A binder at this site on a MaoC-like domain-containing protein from Actinomycetes faces a chemically mixed surface. Strands bearing aliphatic, aromatic and very small side chains lie beside loops carrying both acidic and basic groups, so nonpolar surface must be covered without leaving polar groups short of partners. A nanobody (VHH) directed at this site was varied by script, and each variant was compared with the reference, the best design up to that point. All structures and outcomes reported here came from computation, and no affinity was measured.

Target sequence: MPRAFEDFRIGDVFDLGARKVTHEEIVRFAREYDPQPRHLGGGDLIASGWHVTAMFMRLYADEVLRHADAEVSPGVDELRWLRPVRPGDVLTGRVTVLGAAASLTRPDCGVLQQRGEFLDQEDRPVMRVVLYGLMRRRGS

Starting nanobody: QVQLQESGGGLVQAGGSLRLSCVASGRILDDTLFVWFRQAPGKERKFVAAIDPEETKYAESVKGRFTISRDNAKNTVHLQMNSLKPEDTAVYYCHSFDADEYRQYWGKGTQVTVSS

Here is the predicted structure of the unmutated complex.
């Protein structure tokens, strides 16, 4: 059963699992979307921040949104890239519910405020984002 | 345009009490959700208590010891902390967000230190 708005509680933590970052995907993303020298190879290759965000979004979609009665997200409040991400890094995703409130403009939904994080293999934060989600209320 | 300012932190012995305040300024609606979070050194920020017009909620670790309340006339939220323990030592943050504009608000935090 998909989670309704009422099934999310402030303080809930969702583990999104982990994924390994490869050299090939860093360069492929950069060629398409963020073609800066530091993302294309040569020397100390690091992933584009937008690529890191997309990797997070995939885990979030697979582990949270697929199991929830969600509407299209209205956006994010803030996004921070905190540490470089390199080939071979293992990124673990986590979401924490920070707030939940009724929506005046969408009475069939509530608004969840969530903090998304990627952590590296040394448990250091590499990316943080504040997400807003519209979740349908039960019986709506 | 909401600003949150915490106060009332300090050093207290185990078993003691502190009362935290969060003064909200700007456009504050009566139905605004306010949440206290705390962050111990080296730890993630964790939920403590929340209040809106319909109910209050508490983390299990503070139930029966902490009480959240709101003074609408002064746009102030309080956290009464009784029977304090060393594990309550943390920076305490007042938090709110606007569910229609999708904006978050955090105070700068107030340090609470509970000595044994």
């Amino acid at each position: 059963m998909p989670r309704a708005f009422e099934d999310f509680r402030i303080g809930d933590v969702f583990d999104l699992g982990a994924r390994k970052v490869t050299h090939e995907e860093i360069v492929r993303f950069a060629r398409e979307y963020d073609p800066q020298p530091r993302h294309l190879g040569g020397g100390d290759l690091i992933a584009s921040g937008w690529h890191v965000t997309a990797m997070f979004m995939r885990l979030y979609a697979d582990e949270v949104l697929r199991h929830a009665d969600a509407e299209v997200s209205p956006g994010v409040d803030e996004l921070r890239w905190l540490r470089p991400v390199r080939p071979g890094d293992v990124l673990t995703g986590r979401v924490t519910v920070l707030g939940a409130a009724a929506s005046l403009t969408r009475p069939d939904c509530g608004v969840l405020q969530q903090r998304g994080e990627f952590l590296d293999q040394e448990d250091r934060p590499v990316m943080r984002v504040v997400l807003y989600g519209l979740m349908r209320r039960r019986g709506s | 345009q909401v600003q949150l300012q915490e106060s009332g932190g300090g050093l207290v012995q185990a078993g003691g009490s502190l009362r935290l305040s969060c003064v909200a300024s700007g456009r504050i609606l009566d139905d605004t959700l306010f949440v206290w979070f705390r962050q111990a050194p080296g730890k993630e920020r964790k939920f403590v208590a929340a209040i809106d017009p319909e109910e209050t909620k508490y983390a299990e670790s503070v139930k029966g010891r902490f009480t959240i309340s709101r003074d609408n006339a002064k746009n102030t939220v309080h956290l009464q902390m009784n029977s304090l323990k060393p594990e309550d030592t943390a920076v305490y943050y007042c938090h709110s967000f606007d569910a229609d504009e999708y904006r978050q608000y955090w105070g700068k935090g107030t340090q609470v230190t509970v000595s044994s």

Residues are numbered sequentially along each chain, not by an antibody scheme, and all mutations were made in the nanobody.

Y102W replaced a CDR3 tyrosine that rested against target P74, V111 and Y132. The mutation was predicted to be neutral, and the starting design remained the reference. The nanobody was modelled in a different pose, with W102 against target R19 and R58 and hydrogen-bonded to target D62. The result therefore did not show that tryptophan fitted the site the tyrosine had occupied.

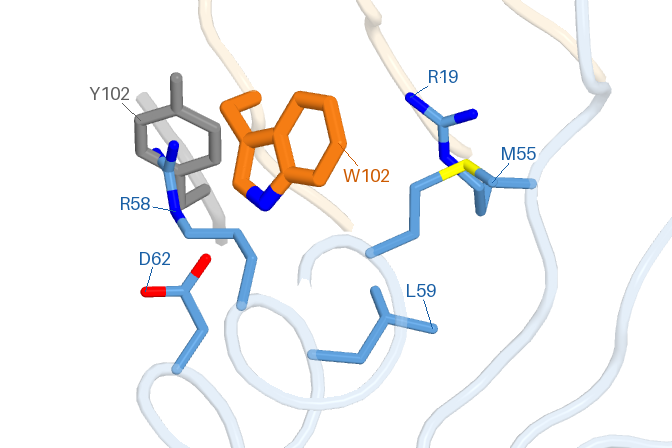
Y102W near target R19, M55, R58, L59 and D62, with the earlier nanobody superposed on the new pose, the old side chain in gray, the new one in orange and target residues in blue. Each close-up shows one of several predicted models, with close polar atoms joined by dashes; the text follows the consensus of the predictions, so the two can differ.

V35T altered a CDR1 valine in contact with target I10. Predicted affinity fell sharply, and the variant could not be placed on the target with confidence. Threonine has nearly the shape of valine but exchanges a methyl group for a hydroxyl, which was probably poorly accommodated beside the nonpolar isoleucine.

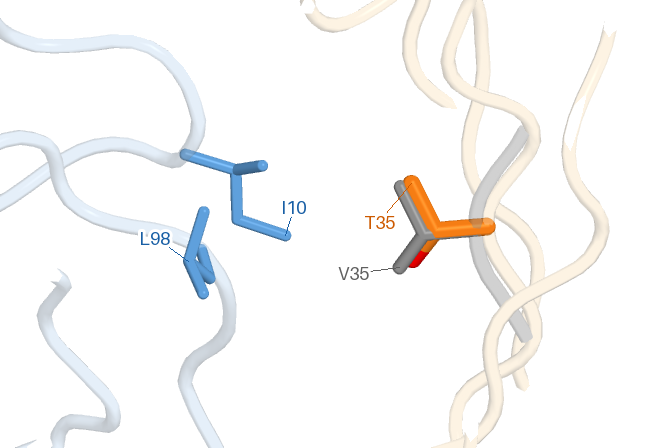
V35T superposed on the reference pose, beside target I10 and L98.

Y102G/R103K removed the ring that lay against target P74, V111 and Y132, and changed the adjacent CDR3 arginine, which only grazed target D77 and Y132. Predicted affinity was essentially unchanged, and the pair was not kept. In the model the nanobody sat differently, with the G102 backbone hydrogen-bonded to target R58 and K103 lacking a persistent partner. The altered pose may have offset the loss of the ring.

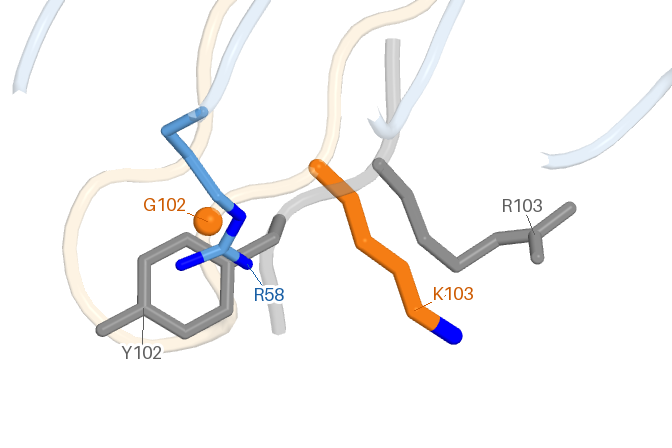
Y102G/R103K near target R58, with the earlier nanobody superposed on the new pose.

D100A/Q104A shortened two polar CDR3 residues. D100 had touched target L104, while Q104 had lain against target D77 and V130, hydrogen-bonded to target E78 and made backbone hydrogen bonds with target D77 and Y132. The variant was predicted to bind much more weakly, and no reliable pose emerged. Alanine offers little surface and no side-chain hydrogen bonds, which plausibly loosened the loop's hold, although the loss could not be assigned to either mutation.

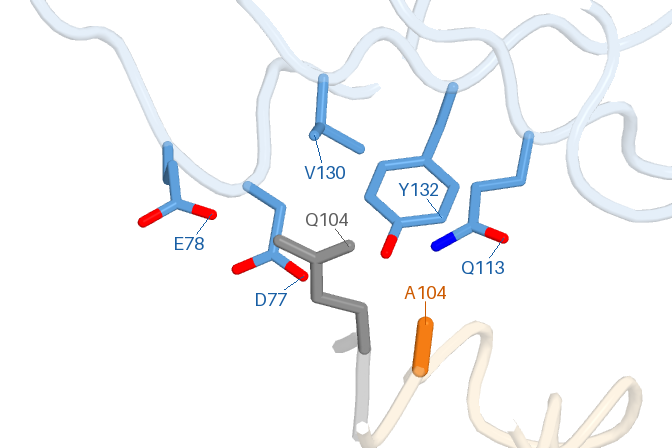
Q104A superposed on the reference pose, among target D77, E78, Q113, V130 and Y132.

V35I/Y102R enlarged the valine next to target I10 and put a positive charge where tyrosine had met target P74, V111 and Y132. The combination was predicted to be strongly deleterious and left the binding mode uncertain. Crowding at position 35, a charge on a largely nonpolar patch, or both could have been responsible.

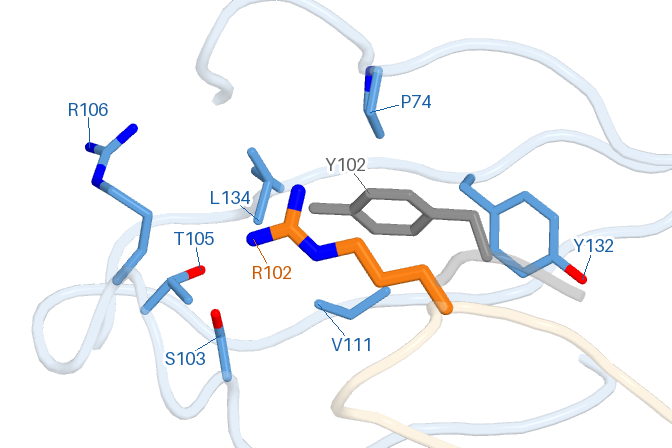
Y102R superposed on the reference pose, with target residues including P74, R106, V111, Y132 and L134.

L33N introduced an amide in place of a CDR1 leucine that contacted target I10 and G99. The variant was predicted to bind about as tightly as the reference and was not adopted. N33 hydrogen-bonded to the backbone of target A100. Elsewhere, nanobody D100 gained a hydrogen bond to the backbone of target T105 and nanobody Y102 reached target L134, while nanobody K57 came close to the like-charged target R9 and nanobody E44 lost its salt bridge to target R94. These gains and losses may have roughly cancelled.

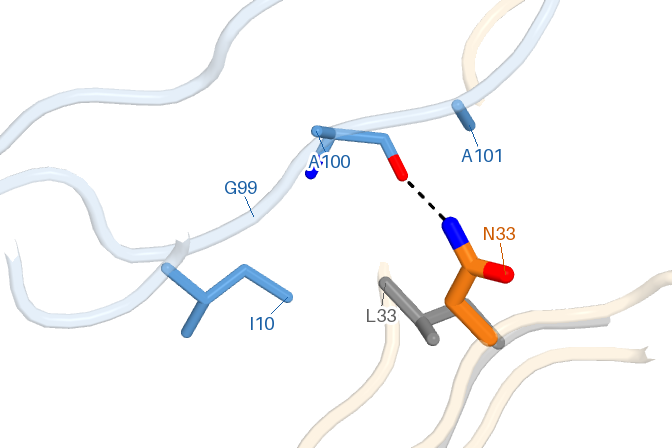
L33N beside target I10, G99, A100 and A101.

L33I/Y102I placed isoleucine at both the leucine contact with target I10 and G99 and the tyrosine contact with target P74, V111 and Y132. A large fall in predicted affinity followed, with no dependable pose. Since isoleucine is nonpolar, the likelier cause was its shape, branched close to the backbone, at one or both positions.

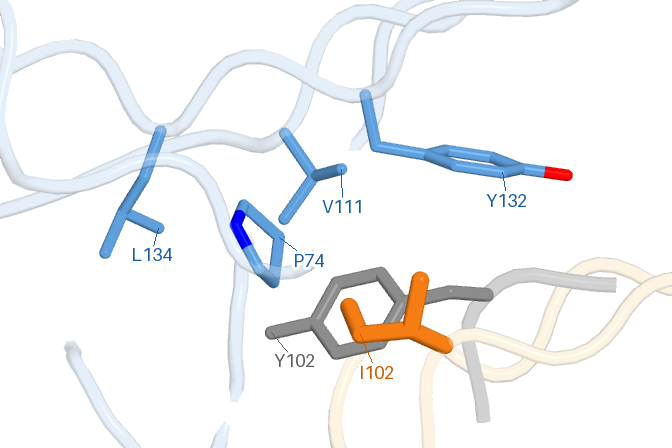
Y102I with target P74, V111, Y132 and L134.

R103N changed only the arginine that brushed target D77 and Y132. It was predicted to be neutral, leaving the reference in place. N103 made no lasting contact with the target, and the pose differed. The arginine thus appeared to add little to predicted affinity, although it may have influenced how the nanobody sat.

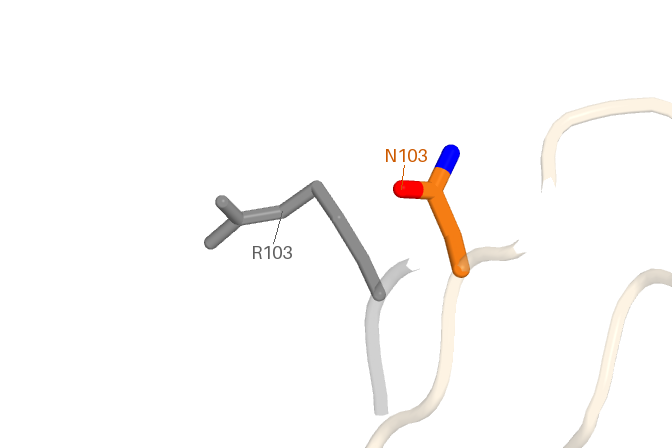
R103N with the earlier nanobody superposed on the new pose and no target residue near enough to be drawn.

L33F/F97M added a ring at the position facing target I10 and G99, and removed one in CDR3 that spanned target G99, A100, A101, Q113 and Y132. Binding was predicted to be far weaker, and the complex could not be modelled with confidence. A flat ring may cover this glycine- and alanine-rich strand better than flexible methionine, or F33 may have been too bulky; the variant did not separate these possibilities.

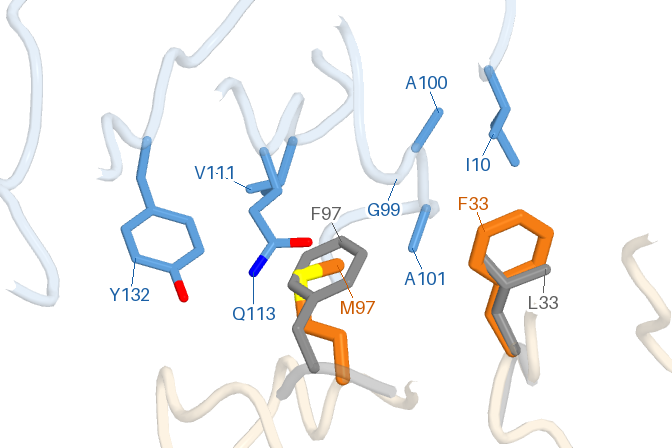
L33F/F97M superposed on the reference pose, with target I10, G99, A100, A101, V111, Q113 and Y132.

V35W substituted tryptophan for the valine against target I10. The mutation was predicted to be deleterious, and the pose was uncertain. The indole was probably too large for the space, although its bulk cost less than the hydroxyl of threonine had.

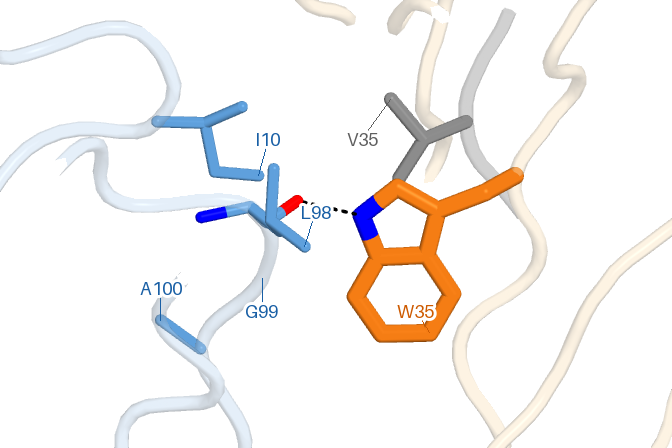
V35W with target I10, L98, G99 and A100.

L29Y/E101L changed one residue in CDR1 and one in CDR3, neither of which consistently touched the target. Predicted affinity rose, and this variant became the reference. Neither Y29 nor L101 formed a stable contact, so the interface did not explain the gain. An effect on loop conformation or net charge was possible, but neither mutation could be credited alone.

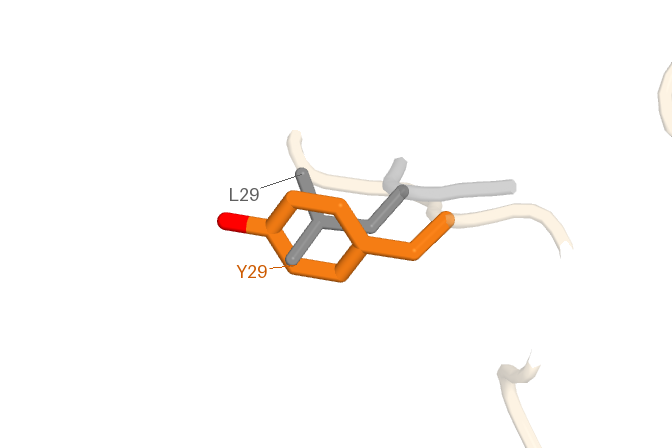
L29Y, with no target residue near enough to be drawn.

I28V trimmed a CDR1 isoleucine that had no regular partner on the target. Predicted affinity stayed about level, and the mutation was not carried forward. V28 likewise made no sustained contact, consistent with a peripheral position, although a backbone hydrogen bond between nanobody R45 and target R115 was lost.

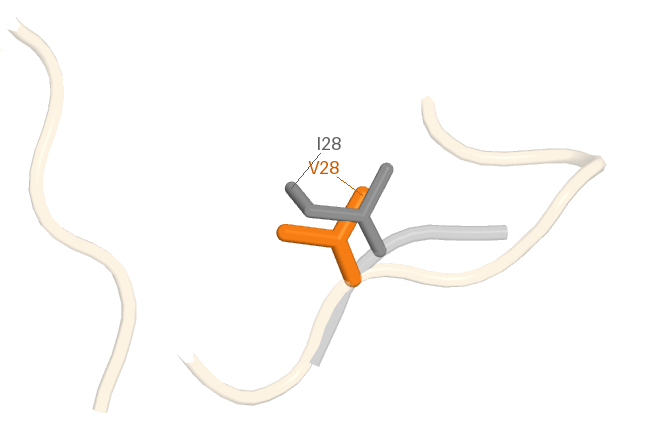
I28V, with no target residue within drawing range.

K57Q replaced a CDR2 lysine whose positive charge lay close to that of target R9. The variant was predicted to bind much more tightly and became the reference, retaining L29Y/E101L. Q57 hydrogen-bonded to target R9, and nanobody E55 gained a salt bridge to the same arginine. The neutral amide probably relieved repulsion while offering the arginine a hydrogen-bond acceptor.

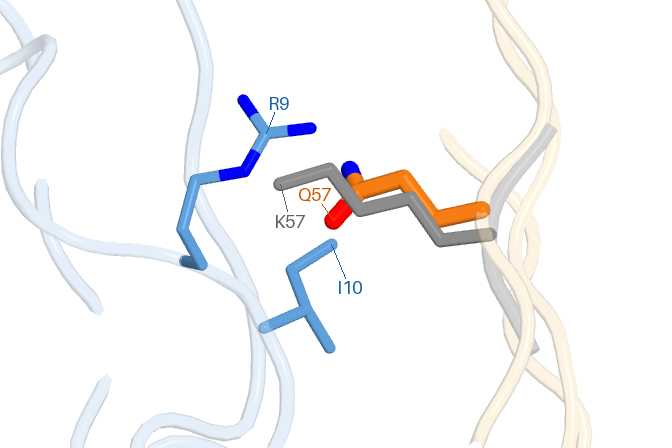
K57Q beside target R9 and I10.

Q104Y exchanged the glutamine that had contacted target D77 and V130, hydrogen-bonded to target E78 and formed backbone hydrogen bonds with target D77 and Y132. Predicted affinity rose substantially, and the mutation joined the reference. Y104 kept a hydrogen bond to target E78 and lay against target E78, Q113, V130 and Y132, although the backbone bonds were no longer seen. Tyrosine probably suited this mixed patch by covering more surface while retaining a polar tip. Other contacts shifted as well: nanobody E54 formed a salt bridge with target R137, nanobody D100 hydrogen-bonded to target S103, and nanobody A99 reached target A101, while nanobody F97 lost contact with target A100 and A101.

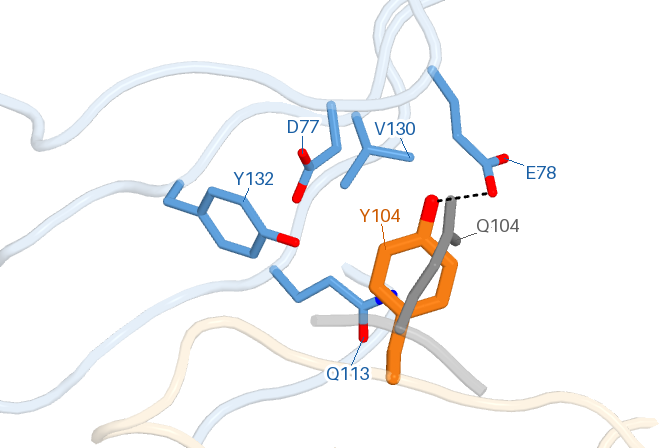
Q104Y among target D77, E78, Q113, V130 and Y132.

Q57K/Y104G restored lysine where glutamine now rested against target R9, and removed the tyrosine side chain that engaged target E78, Q113, V130 and Y132. The variant was predicted to bind more weakly and was set aside. K57 held no consistent contact, and G104 only skimmed target Q113 and Y132. Nanobody W106 gained a contact with target L98, but the salt bridge from nanobody E54 to target R137 disappeared. Loss of both the amide and the ring plausibly contributed, in keeping with the single mutations, though their shares were not resolved.

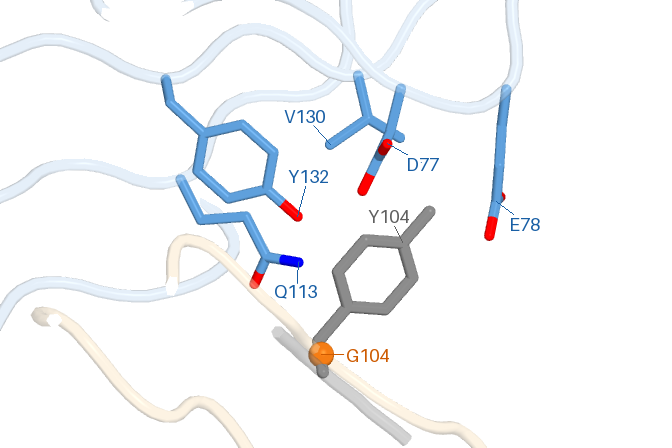
Y104G among target D77, E78, Q113, V130 and Y132.

The best design overall was L29Y/K57Q/E101L/Q104Y, which had a confidently modelled interface and was predicted to bind far more tightly than the starting nanobody.

Final nanobody: QVQLQESGGGLVQAGGSLRLSCVASGRIYDDTLFVWFRQAPGKERKFVAAIDPEETQYAESVKGRFTISRDNAKNTVHLQMNSLKPEDTAVYYCHSFDADLYRYYWGKGTQVTVSS

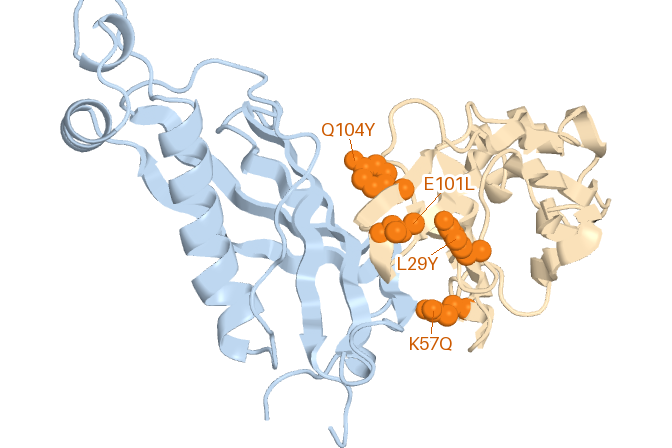
The whole final complex, with the target in pale blue, the nanobody in pale orange and the side chains changed by L29Y/K57Q/E101L/Q104Y as orange spheres.

Taken together, the predictions favored a binder that covered the target's strands with aromatic and aliphatic side chains and met the surrounding charges with compatible polar groups. The clearest preferences were for tyrosine at nanobody position 104, bridging target E78 and the surface around target V130 and Y132, and for a neutral amide at position 57, beside target R9. Nanobody F97 and Y102 completed the aromatic cover over target V111 and Y132, although F97 was never changed alone and Y102 could be replaced when the pose shifted. At target I10, the small, nonpolar valine was preferred at nanobody position 35, whereas position 33 accepted either leucine or asparagine. In the final model, nanobody D100 hydrogen-bonded to the target loop from S103 to T105, and nanobody E44 and E54 paired with target R94 and R137, respectively, but these contacts were not tested individually. L29Y/E101L was favored as a pair without any evident interface role.

The predictions argued against a positive charge next to target R9 and against a polar or very large side chain at nanobody position 35. They also disfavored the paired changes D100A/Q104A, V35I/Y102R, L33I/Y102I and L33F/F97M, the last two suggesting that nonpolar character was not enough on this surface unless the shape also fitted.